# Side-chain changes in a nanobody against a DUF6471 protein

The target was a DUF6471 domain-containing protein from Alphaproteobacteria.

Target sequence: MPERTDWEEKAKGILRSEMARHSVTYAQLVEKLAKKGIEDNERNLRNKVSRGKFTAGFLLQCLSALGCTSLQLE

Starting nanobody, numbered sequentially: QVQLQESGGGLVQAGGSLRLSCAASGSIDSNYAMGWYRQAPGKEREQVAGIFSGDYTFYADSVKGRFTISRDNDTVYLQMNSLKPEDTAVYYCAAINQDTEADPFEYDYWGQGTQVTVSS

The two are predicted to dock like this:
Amino acid sequence: MPERTDWEEKAKGILRSEMARHSVTYAQLVEKLAKKGIEDNERNLRNKVSRGKFTAGFLLQCLSALGCTSLQLE
Amino acid sequence: QVQLQESGGGLVQAGGSLRLSCAASGSIDSNYAMGWYRQAPGKEREQVAGIFSGDYTFYADSVKGRFTISRDNDTVYLQMNSLKPEDTAVYYCAAINQDTEADPFEYDYWGQGTQVTVSS
């Protein structure tokens, strides 16, 4: 059984697809988060997103930093 | 090792439909993000659609509402409706293992491409 739930996979997919849509690398996302006062580093960010076990708050921080104003969940 | 083979391209009248298929071999499974890219003559390659973890999908604005990406195990499809001459391009299938920490648009595997030509 995979360690991640279907919902965690969906959350990972949402964030990664929004990064792809905006052509934003993890390095650039670190910079965007820093501009919003959210400290992280590239290695930690890559790992956290890859595992899919980040909080809903973290997801919202990232989406906001990417300039995402809406999500299509279906 | 993943090998990708596109099919379903061809010549179609404007307003028509085509369905592209991308068959993957090797150890592809739900751990791979899959995508479709296209490149028209004299233009840079652009992402058209992608399907990521949890079957979350993405579409370029230029094809949204007309194209649909879907996946059935080791095959990914691109249903292309209401085709326009500006959709004329070589379409490439791509895949990336999502268990790596790679940036989401750094696809590891690419197909050879299938030509789609939309006549006016």
């Amino acid at each position: 059984m995979p360690e991640r739930t279907d919902w965690e996979e969906k959350a990972k997919g949402i964030l990664r697809s929004e990064m792809a849509r905006h052509s934003v690398t993890y390095a650039q996302l670190v910079e965007k988060l820093a501009k919003k006062g959210i400290e992280d580093n590239e290695r930690n960010l890559r790992n956290k997103v890859s595992r899919g076990k980040f909080t809903a708050g973290f997801l919202l921080q990232c989406l906001s930093a990417l300039g995402c104003t809406s999500l299509q969940l279906e | 090792q993943v090998q990708l083979q596109e099919s379903g391209g061809g010549l179609v009248q404007a307003g028509g439909s085509l369905r592209l298929s991308c068959a993957a071999s090797g150890s592809i499974d739900s751990n791979y993000a899959m995508g479709w890219y296209r490149q028209a003559p004299g233009k840079e390659r652009e992402q058209v659609a992608g399907i990521f973890s949890g079957d979350y999908t993405f579409y370029a604005d230029s094809v949204k509402g007309r194209f649909t990406i879907s996946r059935d195990n080791d095959t990914v499809y691109l249903q292309m409706n209401s085709l326009k001459p500006e959709d004329t391009a070589v379409y490439y299938c791509a895949a990336i293992n999502q268990d790596t920490e790679a940036d989401p648009f750094e696809y590891d595997y690419w197909g050879q491409g299938t030509q789609v030509t939309v006549s006016s």

All structures and effects on binding described here were predicted by computation, and none was measured.

## Trial 1. I96V

The I96V change in CDR3 ranked about level with the parent, the best design so far, and was not kept. Neither Ile96 nor the smaller Val96 made a lasting contact with the target, so the missing carbon probably mattered little.

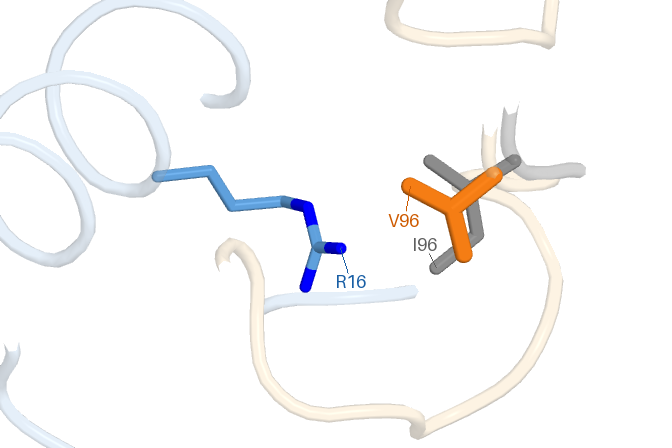
I96V near target Arg16, with the old side chain in gray, the new one in orange and target residues in blue. Only one of the repeated predictions is pictured each time, with dashes for its possible hydrogen bonds; the text goes by what most predictions agree on, which may be fewer bonds.

## Trial 2. F52W

In CDR2, F52W was expected neither to help nor to hurt, and Phe52 stayed. The phenyl ring lay against Gly13, Arg16 and Ser17 on a target helix. Trp52 kept these contacts and reached Ala20, suggesting room for a larger ring but little reward for it.

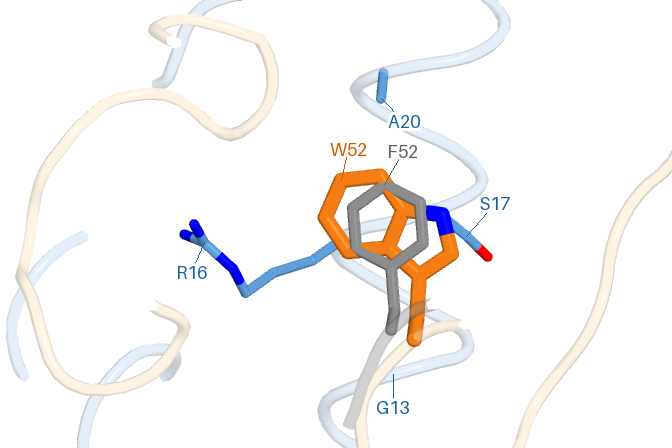
F52W with target Gly13, Arg16, Ser17 and Ala20.

## Trial 3. E101I

The ranking was essentially unchanged by E101I in CDR3, which was set aside. Glu101 rested against target Arg46 and Asn47 and hydrogen-bonded to Asn47. Ile101 gave up Asn47 but kept the packing and a backbone hydrogen bond to Arg46, so the carboxylate appeared dispensable.

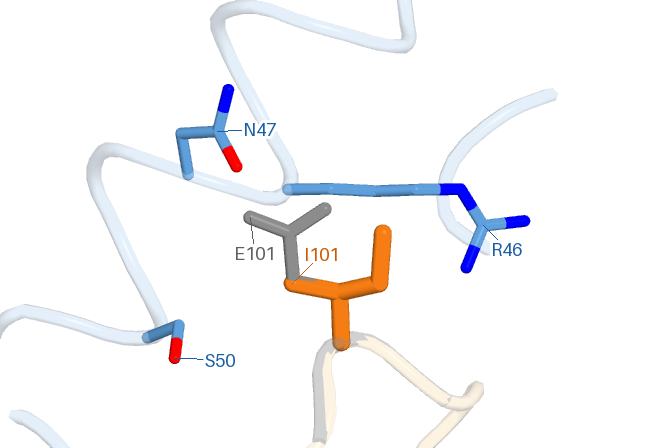
E101I with target Arg46, Asn47 and Ser50.

## Trial 4. F105I

The CDR3 change F105I ranked much like the parent and was not adopted. Phe105 covered target loop residues Ser23, Val24 and Thr25, whereas Ile105 missed Val24. Binder Ser53 and Pro104 also lost their packing against target Glu9 and Ala20, respectively. An aromatic ring did not seem essential here.

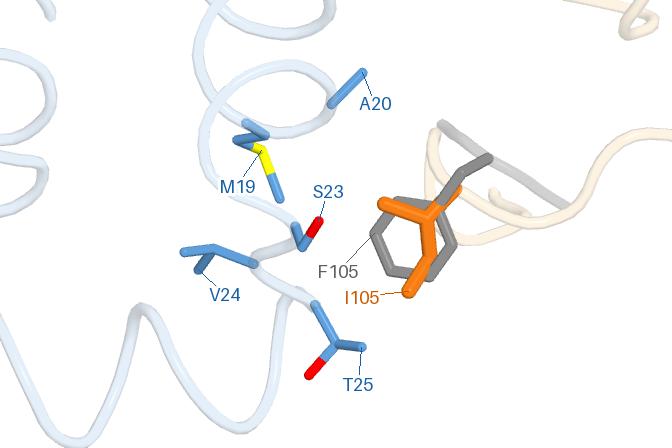
F105I with target Ser23, Val24 and Thr25.

## Trial 5. P104L

P104L, in CDR3, was expected to hurt and was rejected. Pro104 nestled against target Arg16, Met19 and Ala20, but the leucine variant could not be placed reliably. Proline restricts the backbone while offering a compact nonpolar surface, and either property may have been missed.

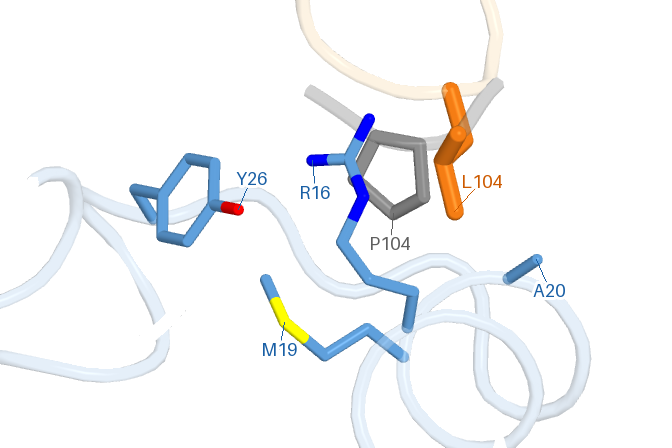
P104L with target Arg16, Met19, Ala20 and Tyr26.

## Trial 6. D99G

With D99G in CDR3, the design ranked about the same, so the parent stood. Asp99 formed a salt bridge with target Arg4, whereas Gly99 only grazed Ser50. Binder Glu101 also stopped packing against target Asn47. The Arg4 bridge apparently contributed little in this parent.

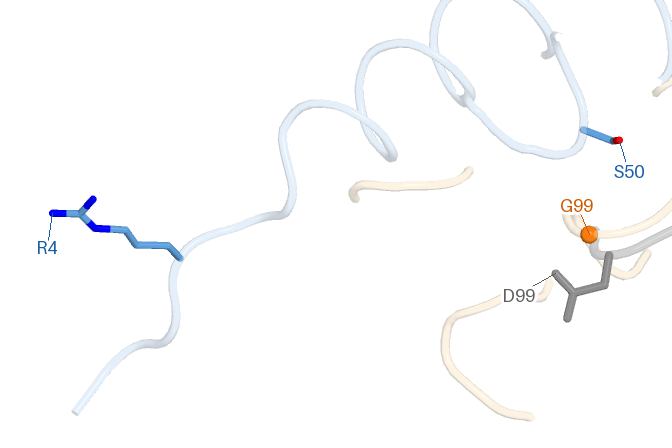
D99G with target Arg4 and Ser50.

## Trial 7. F52L

The CDR2 change F52L ranked worse and was dropped. Phe52 had covered target Gly13, Arg16 and Ser17, and no dependable arrangement emerged with leucine. Since tryptophan was tolerated, a flat ring may suit the helix surface left open by Gly13 better than a branched chain does.

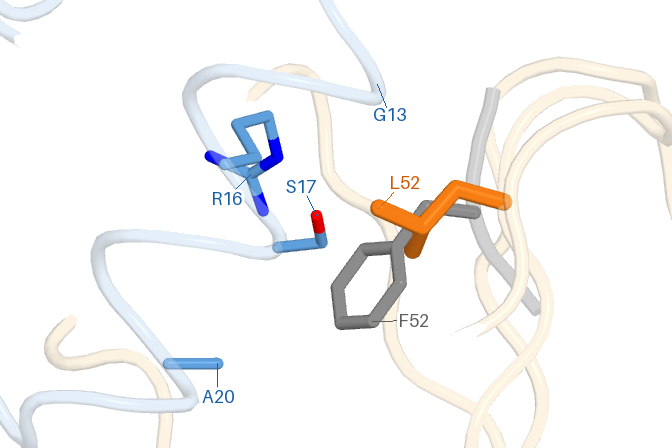
F52L laid onto the parent's pose, with target Gly13, Arg16, Ser17 and Ala20.

## Trial 8. Q98M

In CDR3, Q98M was expected to hurt, and Gln98 was retained. The glutamine hydrogen-bonded to target Arg16 and, through its backbone, to Lys12. The variant's placement was uncertain. Methionine is similar in length but lacks the amide oxygen, so it plausibly deprived Arg16 of a polar partner.

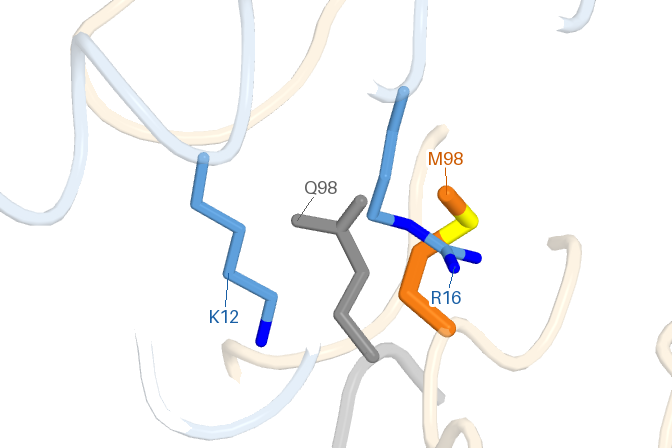
Q98M laid onto the parent's pose, with target Lys12 and Arg16.

## Trial 9. S53Y

S53Y in CDR2 made no appreciable difference to the ranking and was not kept. Ser53 touched target Glu9 and Lys12, while Tyr53 lay against Glu9 and Lys10 and hydrogen-bonded to Asp6. Binder Tyr56 and Glu101 lost their packing against target Gly13 and Asn47, respectively, so gains and losses may have cancelled.

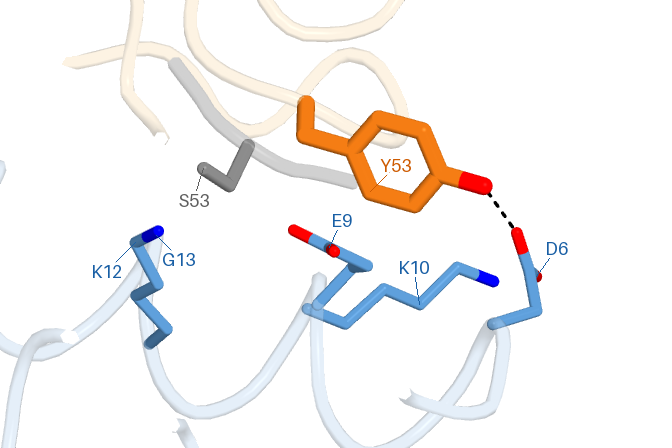
S53Y with target Asp6, Glu9, Lys10 and Lys12.

## Trial 10. Q98E

The CDR3 change Q98E ranked better, and this design became the parent. In place of the glutamine's hydrogen bonds, Glu98 packed against target Lys12 and Arg16 and formed a salt bridge with Arg16. A negative charge in nearly the same shape probably suited this basic patch, consistent with the poorer result for nonpolar methionine.

CDR2 contacts shifted too. Binder Ser53 traded packing against target Glu9 for a hydrogen bond to its backbone. Binder Tyr56 left target Ser17, met Lys10 and hydrogen-bonded to the backbone of Leu73.

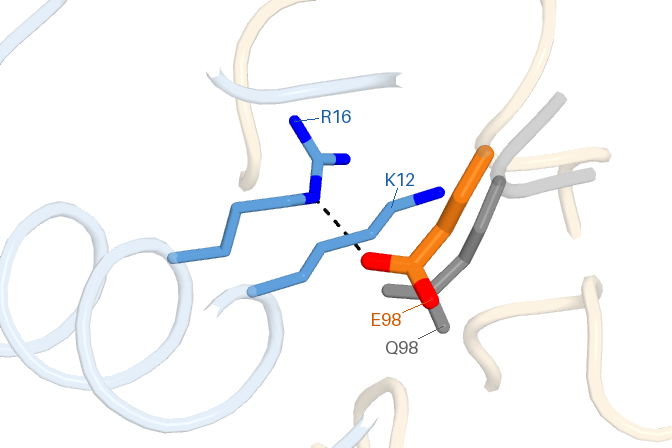
Q98E with target Lys12 and Arg16.

## Trial 11. S53N

With S53N in CDR2, the design ranked worse and was discarded. In the parent, Ser53 hydrogen-bonded to both the backbone and side chain of target Glu9 and touched Lys12. Asn53 packed against Glu9 and bonded to its side chain but lost the other contacts.

Elsewhere, binder Asp99 lost a salt bridge to target Lys12, although Glu98 gained a backbone hydrogen bond to that lysine and Phe52 gained contact with target Arg16. The short serine hydroxyl may have fitted the helix backbone better in this parent.

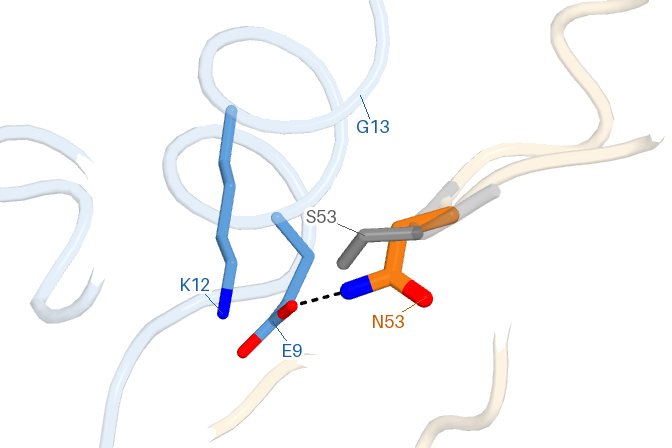
S53N with target Glu9, Lys12 and Gly13.

## Trial 12. F52Y

F52Y, in CDR2, was expected to hurt and was not carried forward. Phe52 now lay against target Ser17 and Ala20. Tyr52 added Arg16, and binder Glu98 gained a backbone hydrogen bond to target Lys12, but neighbouring binder Ser53 lost its hydrogen bonds to target Glu9. As tryptophan had been tolerated in the earlier parent, the polar hydroxyl seemed a likelier cause than bulk alone.

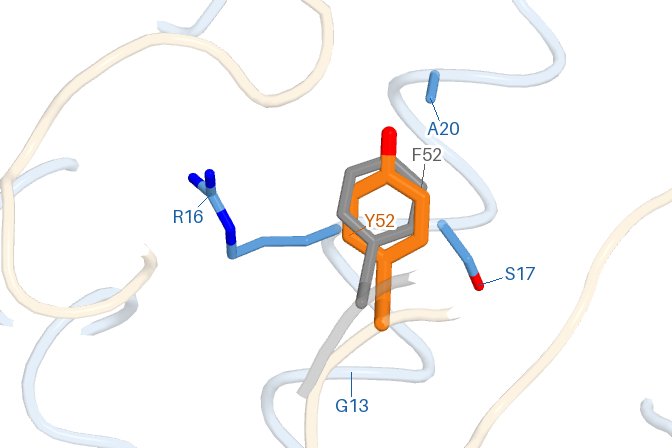
F52Y with target Gly13, Arg16, Ser17 and Ala20.

## Trial 13. D103L

In CDR3, D103L ranked far worse, and Asp103 stayed. The aspartate touched target Thr25, hydrogen-bonded to the backbone of Tyr26 and formed a salt bridge with Arg46. The variant gave no trustworthy complex. Leucine can make neither polar interaction, so the change probably removed an anchor for the loop.

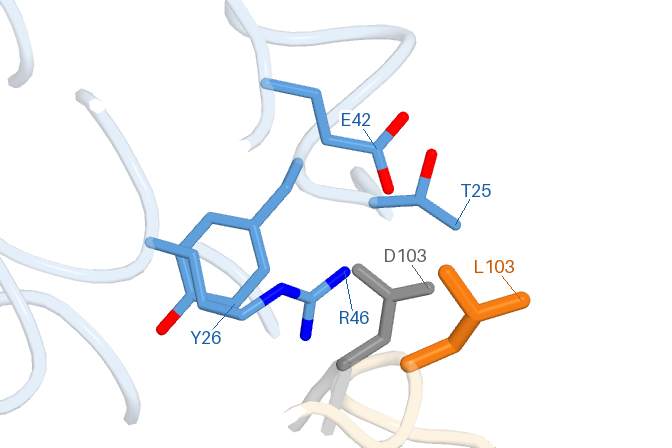
D103L with target Thr25, Tyr26, Glu42 and Arg46.

## Trial 14. G54D

The CDR2 change G54D was expected to hurt greatly and was rejected. Gly54 only brushed target Glu9 and Lys10, and the variant could not be positioned with confidence, so the contacts did not explain the loss. Crowding, repulsion from Glu9 or a backbone turn that requires glycine were all possible causes.

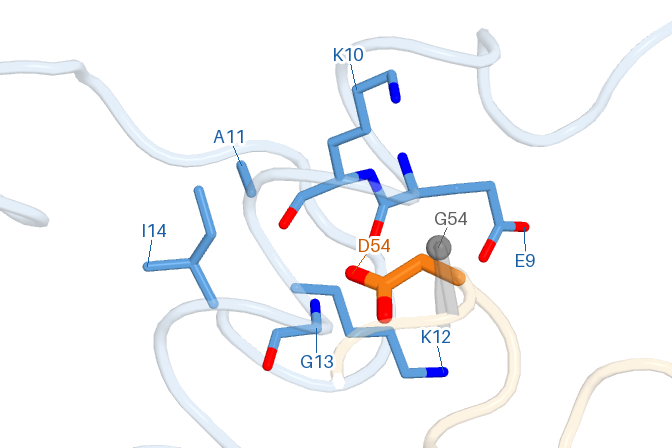
G54D laid onto the parent's pose, with target residues Glu9 through Ile14.

## Trial 15. F105M

F105M in CDR3 was expected to help and joined Q98E in the parent. Met105 kept the phenylalanine's contacts with target Ser23 and Val24 but lost Thr25, so the contacts alone did not account for the gain. A flexible, unbranched chain may have settled against this loop better than either phenylalanine or isoleucine.

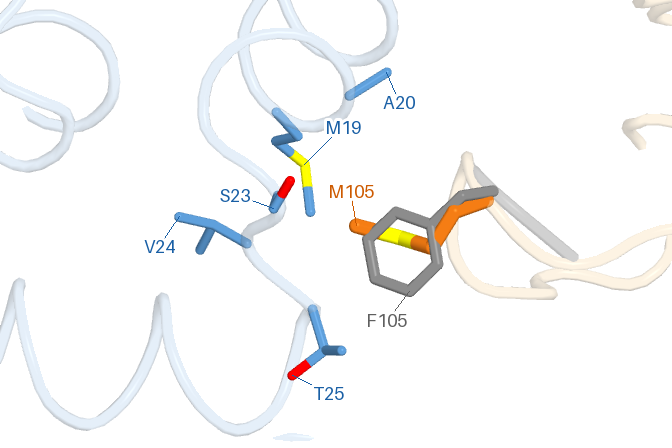
F105M with target Ser23, Val24 and Thr25.

## Trial 16. Y56M

With Y56M in CDR2, the design ranked better, and the change was kept. Like Tyr56, Met56 lay against target Lys10, Gly13, Ile14 and Leu73, but it lacked the hydrogen bond to the Leu73 backbone. Binder Glu101 also gained contact with target Ser50. A closer fit to the largely nonpolar patch may have outweighed the lost bond.

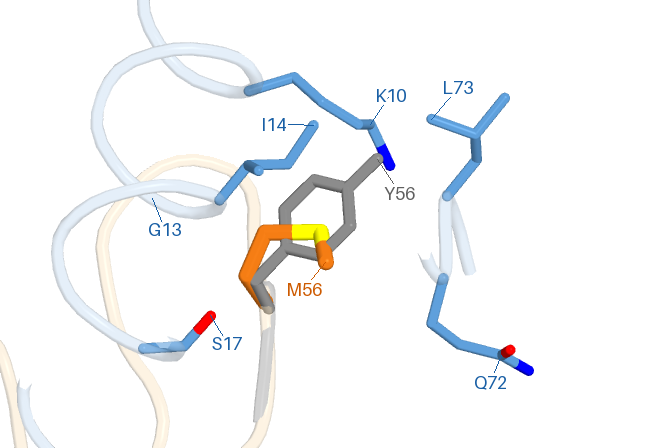
Y56M with target Lys10, Gly13, Ile14 and Leu73.

## The final design and the target's preferences

The best design combined Y56M, Q98E and F105M. It ranked far better than the starting nanobody, and its interface was predicted with confidence.

Final sequence: QVQLQESGGGLVQAGGSLRLSCAASGSIDSNYAMGWYRQAPGKEREQVAGIFSGDMTFYADSVKGRFTISRDNDTVYLQMNSLKPEDTAVYYCAAINEDTEADPMEYDYWGQGTQVTVSS

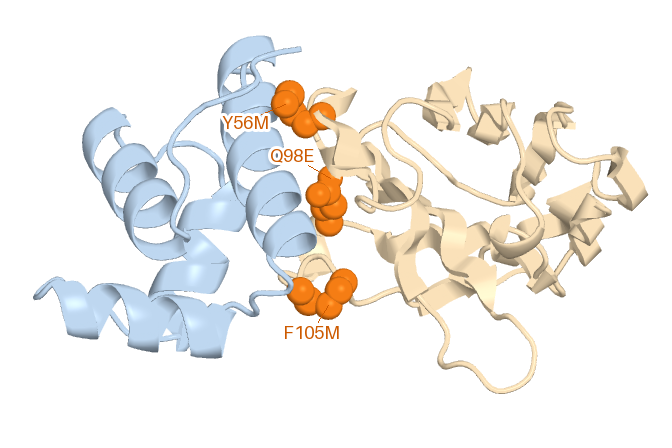
The final complex, with the target in pale blue, the binder in pale orange and the changed side chains as orange spheres.

In CDR3, the predictions favored acidic side chains facing target arginines, with Glu98 at Arg16 and Asp103 at Arg46 and the Tyr26 backbone. They also favored compact Pro104 against the target helix and flexible Met105 against the following loop. Not every charge was needed, since binder Asp99 and Glu101 could each be replaced in the starting design with little effect.

In CDR2, the predictions favored an aromatic ring without a hydroxyl at position 52, a small hydrogen-bonding serine at 53 (though tyrosine was tolerated in the starting design), glycine at 54, and methionine at 56 against target Ile14 and Leu73. They argued against nonpolar replacements at binder positions 98 and 103, leucine at 52 or 104, tyrosine at 52, asparagine at 53 and aspartate at 54.